Biochemist: The target is the flagellar secretion chaperone FliS from Xanthomonadaceae: MTNRTKGTPIPVCEPDPHAQVALLLQGAVHRGHIAGRALQSKDAKGCARAVMSALRIIDTLHAALDPRAGEIANRLQYLYSYVALRMLEGHGSSDPVPIAEATQLLAEIASGWAAIPLEQRAGPAIAA

The starting nanobody is: EVQLVESGGGLVQAGGSLRLSCVASGITLSNGNYAWYRQPPGNERDWVATIHGDNPNYADSVKGRFTVSRDNAKNTLYLQMNSLEPEDTATYYCWDISRFIWGQGTLVTVSS

A model of the two together, with the target as the first chain:
């Protein structure tokens, strides 16, 4: 082992849970857009990879829900499951419309998440 | 505690049929969202079918050969697999999409 010159990145401040969820939501939206473009290019394998990646991110978001939060956690669980269903249906039917729907819904969730005032972010129900 | 348990897998010759069962416990099956997935040996999981309410959808590779159904009285989701081919060899899983719960899987081996 002879030629390694990699440096360790400088550590940043520990990310807060709200920011972590926001990044996951943005990542899932990105994967939804990739899946839609893959179908328009008739790239079925690319669509499958993007959908499965999005589903893994959504599973992480779902696992981060705090069941003690009651109604908000229940509504997010429902929305995440609906997004997963629509992505699967679009992928399985080679139809970009359900994938675009799911991607738009994720973007709306991400926008609502980003708009939560700082004082309300302390609630454990919303934190990852 | 909530569980999904698949059964009905086994060895079958090409052209044969099998019916897989997914029995739910700790919950009552409803007009919800369920899926069947499979994992061929040494490969990634692959989607097979979903059922949303009474509306099934199928992957192109199984359309016309596989049928999803539900029996709420028995709390069971079914996958009827006809005209099986060696490429259908996989471990089959059911998934409660609404609750993000996976079953343990049941192995289907299709010999030529």
């Amino acid at each position: 082992m002879t030629n390694r010159t990699k440096g360790t990145p400088i550590p940043v401040c520990e990310p807060d849970p709200h920011a972590q969820v926001a990044l996951l939501l943005q990542g899932a939206v990105h994967r939804g857009h990739i899946a839609g473009r893959a179908l328009q290019s008739k790239d079925a394998k690319g669509c499958a990879r993007a959908v499965m990646s999005a589903l893994r991110i959504i599973d992480t978001l779902h696992a981060a829900l705090d069941p003690r939060a009651g109604e908000i956690a229940n509504r997010l669980q429902y929305l995440y499951s609906y997004v997963a269903l629509r992505m699967l249906e679009g992928h399985g039917s080679s139809d970009p419309v359900p994938i675009a729907e799911a991607t738009q819904l994720l973007a709306e969730i991400a926008s609502g998440w980003a708009a939560i005032p700082l004082e309300q972010r302390a609630g454990p129900a919303i934190a990852a | 505690e909530v569980q999904l348990v698949e059964s009905g897998g086994g060895l079958v010759q090409a052209g044969g049929s099998l019916r897989l069962s997914c029995v739910a416990s700790g919950i009552t099956l409803s007009n919800g969202n369920y899926a069947w997935y499979r994992q061929p040996p040494g490969n990634e999981r692959d989607w097979v079918a979903t059922i949303h309410g009474d509306n099934p959808n199928y992957a192109d590779s199984v359309k016309g050969r596989f049928t999803v159904s539900r029996d709420n009285a028995k709390n069971t989701l079914y996958l009827q697999m006809n005209s099986l081919e060696p490429e259908d060899t996989a471990t089959y899983y059911c998934w409660d999409i609404s609750r993000f719960i996976w079953g343990q899987g049941t192995l289907v081996t299709v010999s030529s």

Structural biologist: All the structures and binding effects we discuss are computed, not measured.

Biochemist: Numbering sequentially along each chain, the first variant changes the binder's Y to T at position 58 and I to N at position 97. Y58 in CDR2 grazes the target's G92, and I97 in CDR3 rests against S81. Does this improve or worsen binding?

Structural biologist: It is predicted to worsen it, with no reliable placement on the target. Losing a nonpolar side chain at 97 may matter, but either mutation could be responsible. The starting design remains our template.

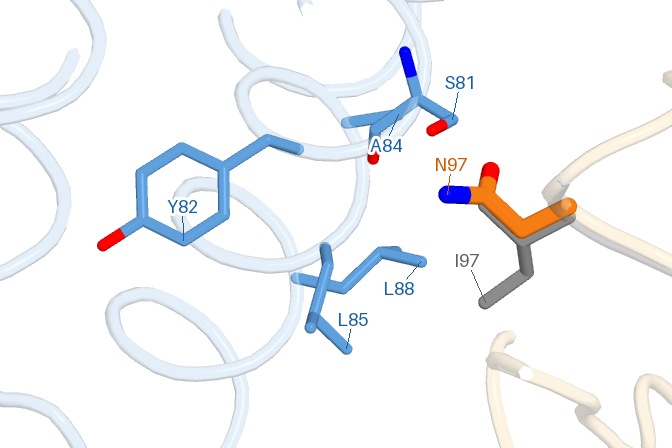
I to N at position 97, overlaid on the template's pose, with the old side chain gray, the new one orange and target residues including S81, A84 and L85 blue. Only one of the repeated predictions is pictured each time, with dashes for its possible hydrogen bonds; the text follows the consensus of the predictions, so the two can differ.

Biochemist: Next come L to V at position 29 and H to N at position 52. L29 in CDR1 has no stable target contact, while H52 in CDR2 lies against the target's L85. What do you predict for complex formation?

Structural biologist: It is predicted to be favoured, and both mutations enter the template. V29 still makes no lasting contact, while N52 hydrogen bonds to the target's E89. An amide donating to a carboxylate is a plausible reason, though V29 could contribute indirectly.

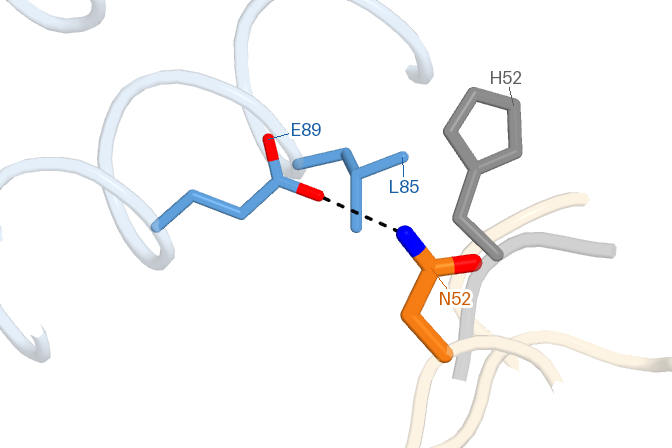
H to N at position 52, with the target's L85 and E89.

Biochemist: I'm worried that T to P at position 50 with Y to G at position 58 might wreck binding. These CDR2 residues only brush the target's L88 and G92, respectively. Should I be?

Structural biologist: Yes, binding is predicted to worsen, and the pose becomes uncertain. Such faint contacts explain little. Proline removes a backbone hydrogen-bond donor and glycine adds flexibility, so either might unsettle the binder's own strands.

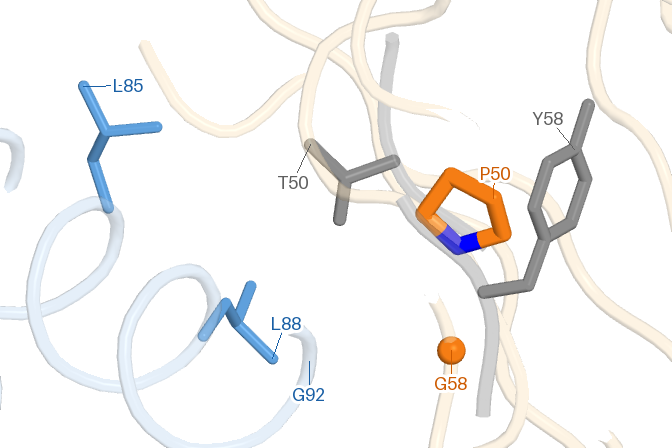
T to P at position 50 and Y to G at position 58, with the target's L85, L88 and G92.

Biochemist: Take N to P at position 33, where the CDR1 asparagine hardly reaches the target's L85. Is that affinity-enhancing, affinity-reducing or neutral?

Structural biologist: Strongly affinity-enhancing in the prediction, so P33 joins the template. It packs against L85. Elsewhere, the binder's N57, I97 and F100 gain packing against G92, S81 and Q77, respectively, although N52 loses its bond to E89 and F100 leaves D59. The compact, nonpolar ring probably suits the leucine and may stiffen the loop.

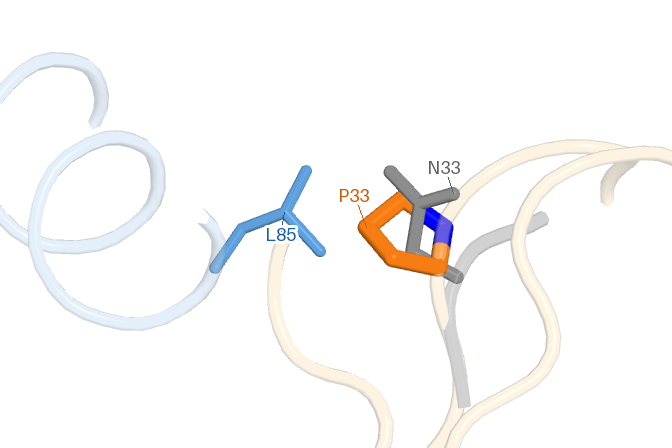
N to P at position 33, with the target's L85.

Biochemist: P to R at position 33, replacing that ring against the target's L85, would impair recognition. True?

Structural biologist: True, predicted recognition falls sharply. R33 still packs on L85 and adds a hydrogen bond to the target's S81, while the binder's F100 loses Q77. The extra bond apparently cannot make up for proline's shape and rigidity. We keep P33.

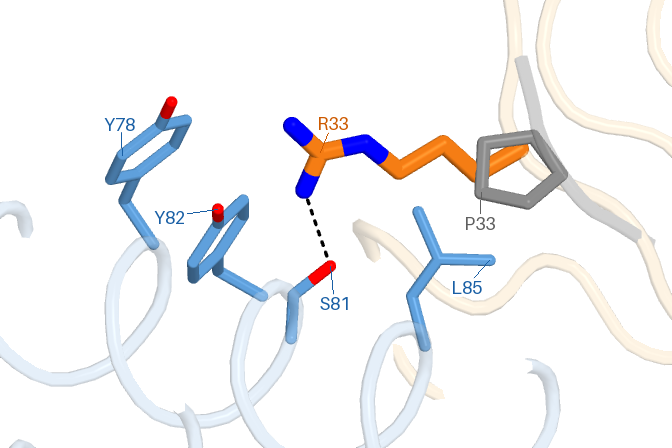
P to R at position 33, with the target's Y78, S81, Y82 and L85.

Biochemist: Now P to L at position 33 with F to I at position 100. P33 meets the target's L85, and F100 in CDR3 nestles among I58, H62, Q77, Y80 and S81. Better or worse binding?

Structural biologist: Much worse, as modelled, with no dependable pose. Both replacements are nonpolar, which suggests that shape matters too, but I cannot separate their effects.

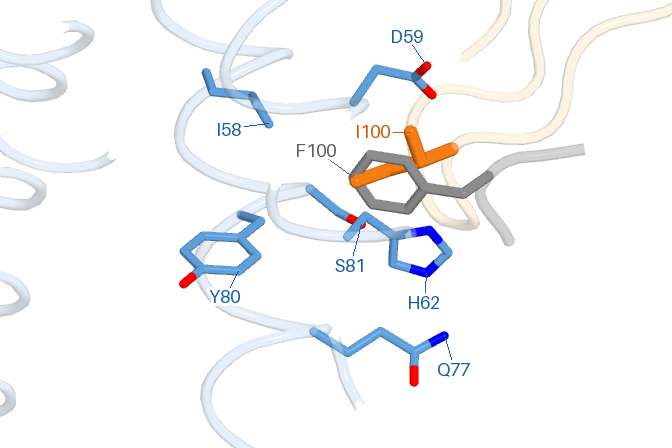
F to I at position 100, with the target's I58, D59, H62, Q77, Y80 and S81.

Biochemist: Predict the outcome of N to G at position 57 with F to E at position 100. N57 in CDR2 leans on the target's G92, and F100 occupies the patch around I58 and Y80.

Structural biologist: Complex formation is predicted to be strongly disfavoured, and no clear arrangement emerges. Burying a carboxylate beside I58 and near the acidic D59 would probably be costly. Losing the side chain at 57 may add to that.

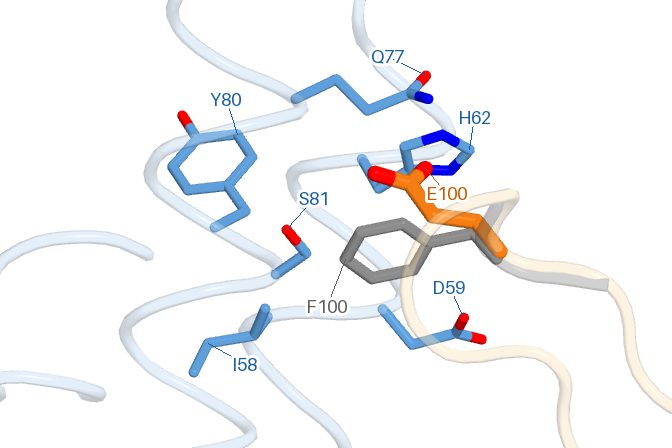
F to E at position 100, overlaid on the template's pose, with target residues including I58, D59, H62 and Y80.

Biochemist: Should I worry about Y to Q at position 58 with F to N at position 100? The binder's Y58 skims the target's G92, while F100 lies against H62, Y80 and their neighbours.

Structural biologist: Yes, expected binding drops steeply, leaving the pose in doubt. A small polar amide probably cannot cover the surface that a phenyl ring does, though the mutation at 58 may share the blame.

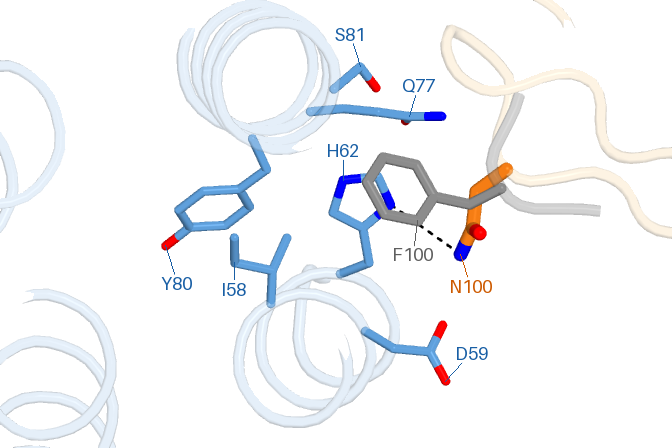
F to N at position 100, with target residues including I58, H62, Y80 and S81.

Biochemist: How would you classify W to Y at position 95 with F to L at position 100? W95 in CDR3 lightly touches the target's A84 and L88, and F100 spans I58, H62, Q77, Y80 and S81.

Structural biologist: As strongly affinity-reducing, by prediction. Y95 grazes only A84. L100 keeps I58, H62 and S81 but misses Q77 and Y80. The binder's I97 picks up L85, while N57 loses G92. Both replacements are smaller, so they may leave the interface underfilled.

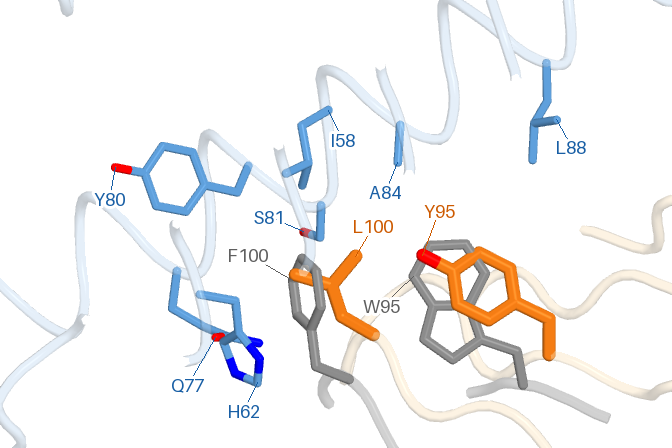
W to Y at position 95 and F to L at position 100, with target residues including I58, H62, Y80, A84 and L88.

Biochemist: Here is a claim: I to F at position 97 with R to K at position 99 impairs recognition. I97 sits against the target's S81, and R99 in CDR3 just reaches H62 and Q77. True?

Structural biologist: True, the prediction is far poorer and gives no trustworthy pose. Lysine preserves the positive charge, so I suspect the ring at 97 crowds the target's helix, but this pair cannot establish that.

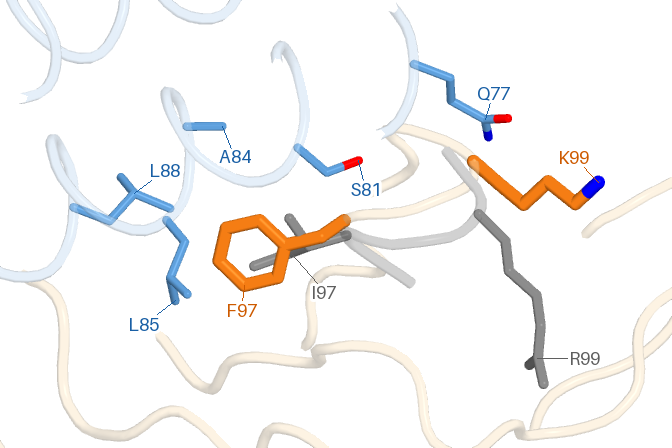
I to F at position 97 and R to K at position 99, with target residues including Q77, S81 and L85.

Biochemist: Does P to L at position 33 with S to V at position 98 help or hurt? P33 contacts the target's L85, and S98 in CDR3 makes a backbone hydrogen bond with Q77.

Structural biologist: It hurts predicted binding badly, and the binder's position is unresolved. Valine retains the backbone groups, but its branching could shift the loop. Giving up P33 might also suffice to explain the loss.

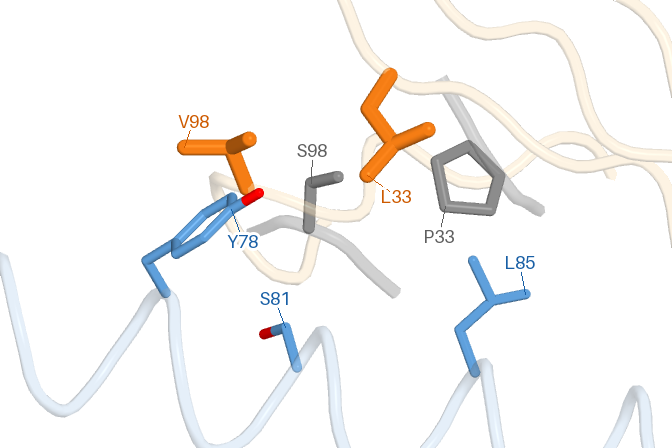
P to L at position 33 and S to V at position 98, with the target's Y78, S81 and L85.

Biochemist: What happens to complex formation with T to N at position 50 and I to G at position 97? T50 has marginal contact with the target's L85 and L88, and I97 packs against S81.

Structural biologist: It is predicted to be heavily disfavoured, with no convincing placement. Glycine could leave a gap and loosen CDR3, while asparagine may be too polar beside the leucines.

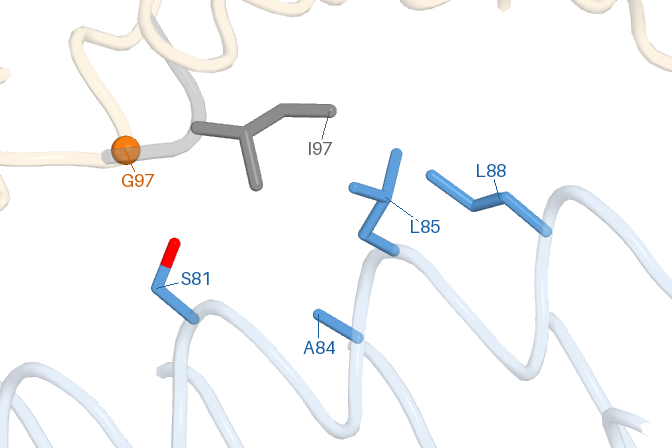
I to G at position 97, with the target's S81, A84, L85 and L88.

Biochemist: And I to W at position 97 alone, at that same contact with the target's S81? Any cause for concern?

Structural biologist: Yes, modelled binding is far weaker, and the pose cannot be trusted. This time the loss belongs to position 97. The indole is probably too bulky. With smaller and polar replacements also faring poorly in pairs, the site seems to favour isoleucine's size and shape.

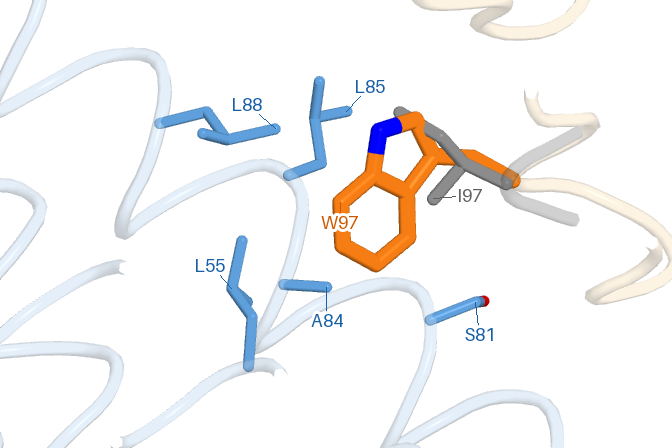
I to W at position 97, overlaid on the template's pose, with the target's L55, S81, A84, L85 and L88.

Biochemist: Classify N to H at position 57 with F to S at position 100. N57 touches the target's G92, and F100 covers the patch around I58 and Y80.

Structural biologist: Markedly affinity-reducing, the prediction says, without a settled pose. Serine would probably leave most of that patch bare, so we learn little about histidine at 57.

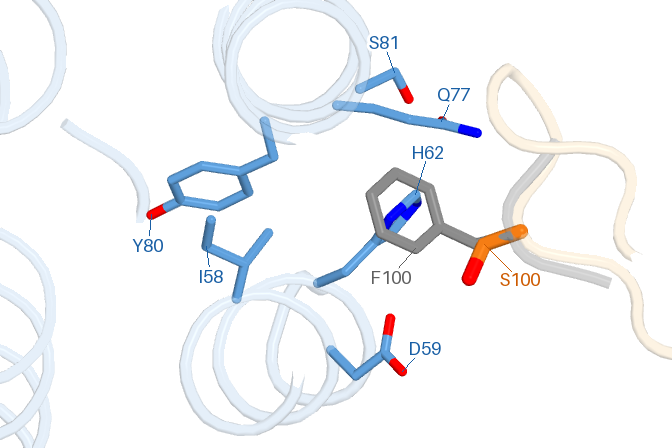
F to S at position 100, with target residues including I58, H62, Q77 and Y80.

Biochemist: True or false: I to P at position 97 with F to Y at position 100 impairs recognition? Both original residues meet the target's S81, and F100 also reaches I58, H62, Q77 and Y80.

Structural biologist: True, computed recognition is much poorer, with no credible pose. Proline could distort CDR3, or tyrosine's hydroxyl may lack room. We cannot tell whether tyrosine alone would be tolerated.

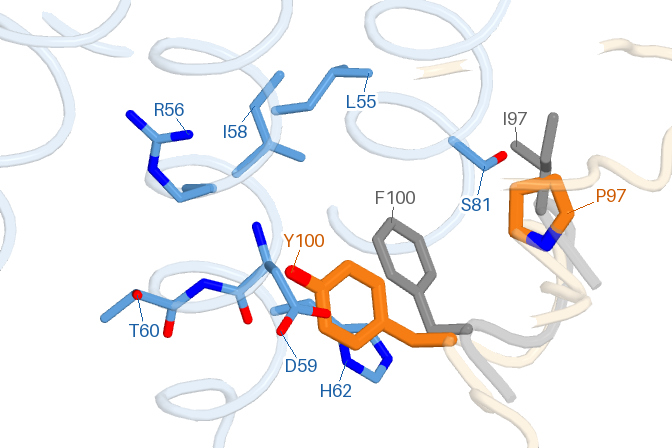
I to P at position 97 and F to Y at position 100, overlaid on the template's pose, with target residues including I58, H62 and S81.

Biochemist: Can you tell me whether N to K at position 55 with N to Y at position 57 improves or worsens binding? In CDR2, N55 has no persistent target contact, and N57 rests on the target's G92.

Structural biologist: It is predicted to improve it, and both enter the template. K55 has no consistent contact either. Y57 hydrogen bonds to the target's E89 and packs against E89 and S93. The binder's N52 regains its bond to E89, while I97 adds a backbone hydrogen bond with S81 and packing on L85. Tyrosine's reach and hydroxyl are the likely explanation, though K55 may contribute.

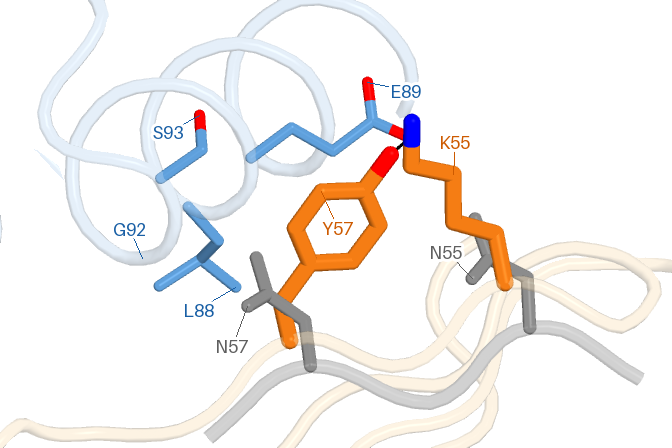
N to K at position 55 and N to Y at position 57, with the target's L88, E89, G92 and S93.

Biochemist: Which design comes out best overall?

Structural biologist: That last variant, which carries V29, P33, N52, K55 and Y57. It is predicted to bind far better than the starting design, with a confidently modelled interface.

Its sequence is: EVQLVESGGGLVQAGGSLRLSCVASGITVSNGPYAWYRQPPGNERDWVATINGDKPYYADSVKGRFTVSRDNAKNTLYLQMNSLEPEDTATYYCWDISRFIWGQGTLVTVSS

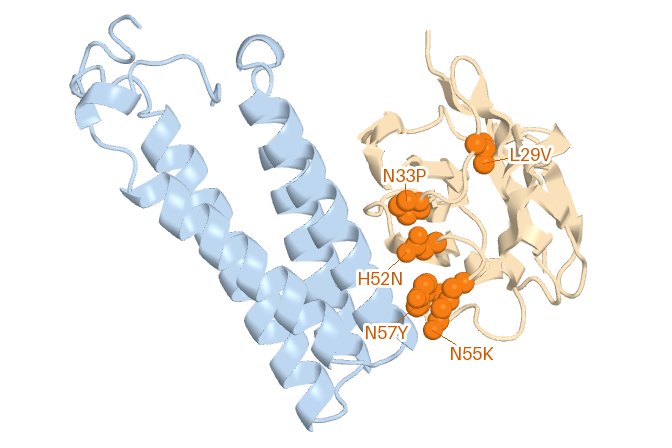
The final complex, with the target pale blue, the binder pale orange and side chains that differ from the start as orange spheres.

Biochemist: So what does this target want from a binder?

Structural biologist: The predictions favour close packing along its helices, supported by hydrogen bonds. The binder's F100 supplies a phenyl ring for the target's I58, H62, Q77, Y80 and S81. I97 provides a medium-sized nonpolar side chain against S81 and L85, and it and S98 make backbone hydrogen bonds with S81, S98 also with Q77. Compact, rigid P33 meets L85 and is the clearest single gain.

The target's E89 appears to suit hydrogen-bond donors, here N52 and Y57. In the binder's framework, Y37 covers the target's M52, W47 covers M52, L88, H91 and G92, and K63 bonds to the backbone of G92, though none of these was varied.

The predictions argue most directly against arginine at binder position 33 and tryptophan at 97. Every variant that replaced P33, I97 or F100 fared worse, although most carried another mutation, so those are the side chains to keep.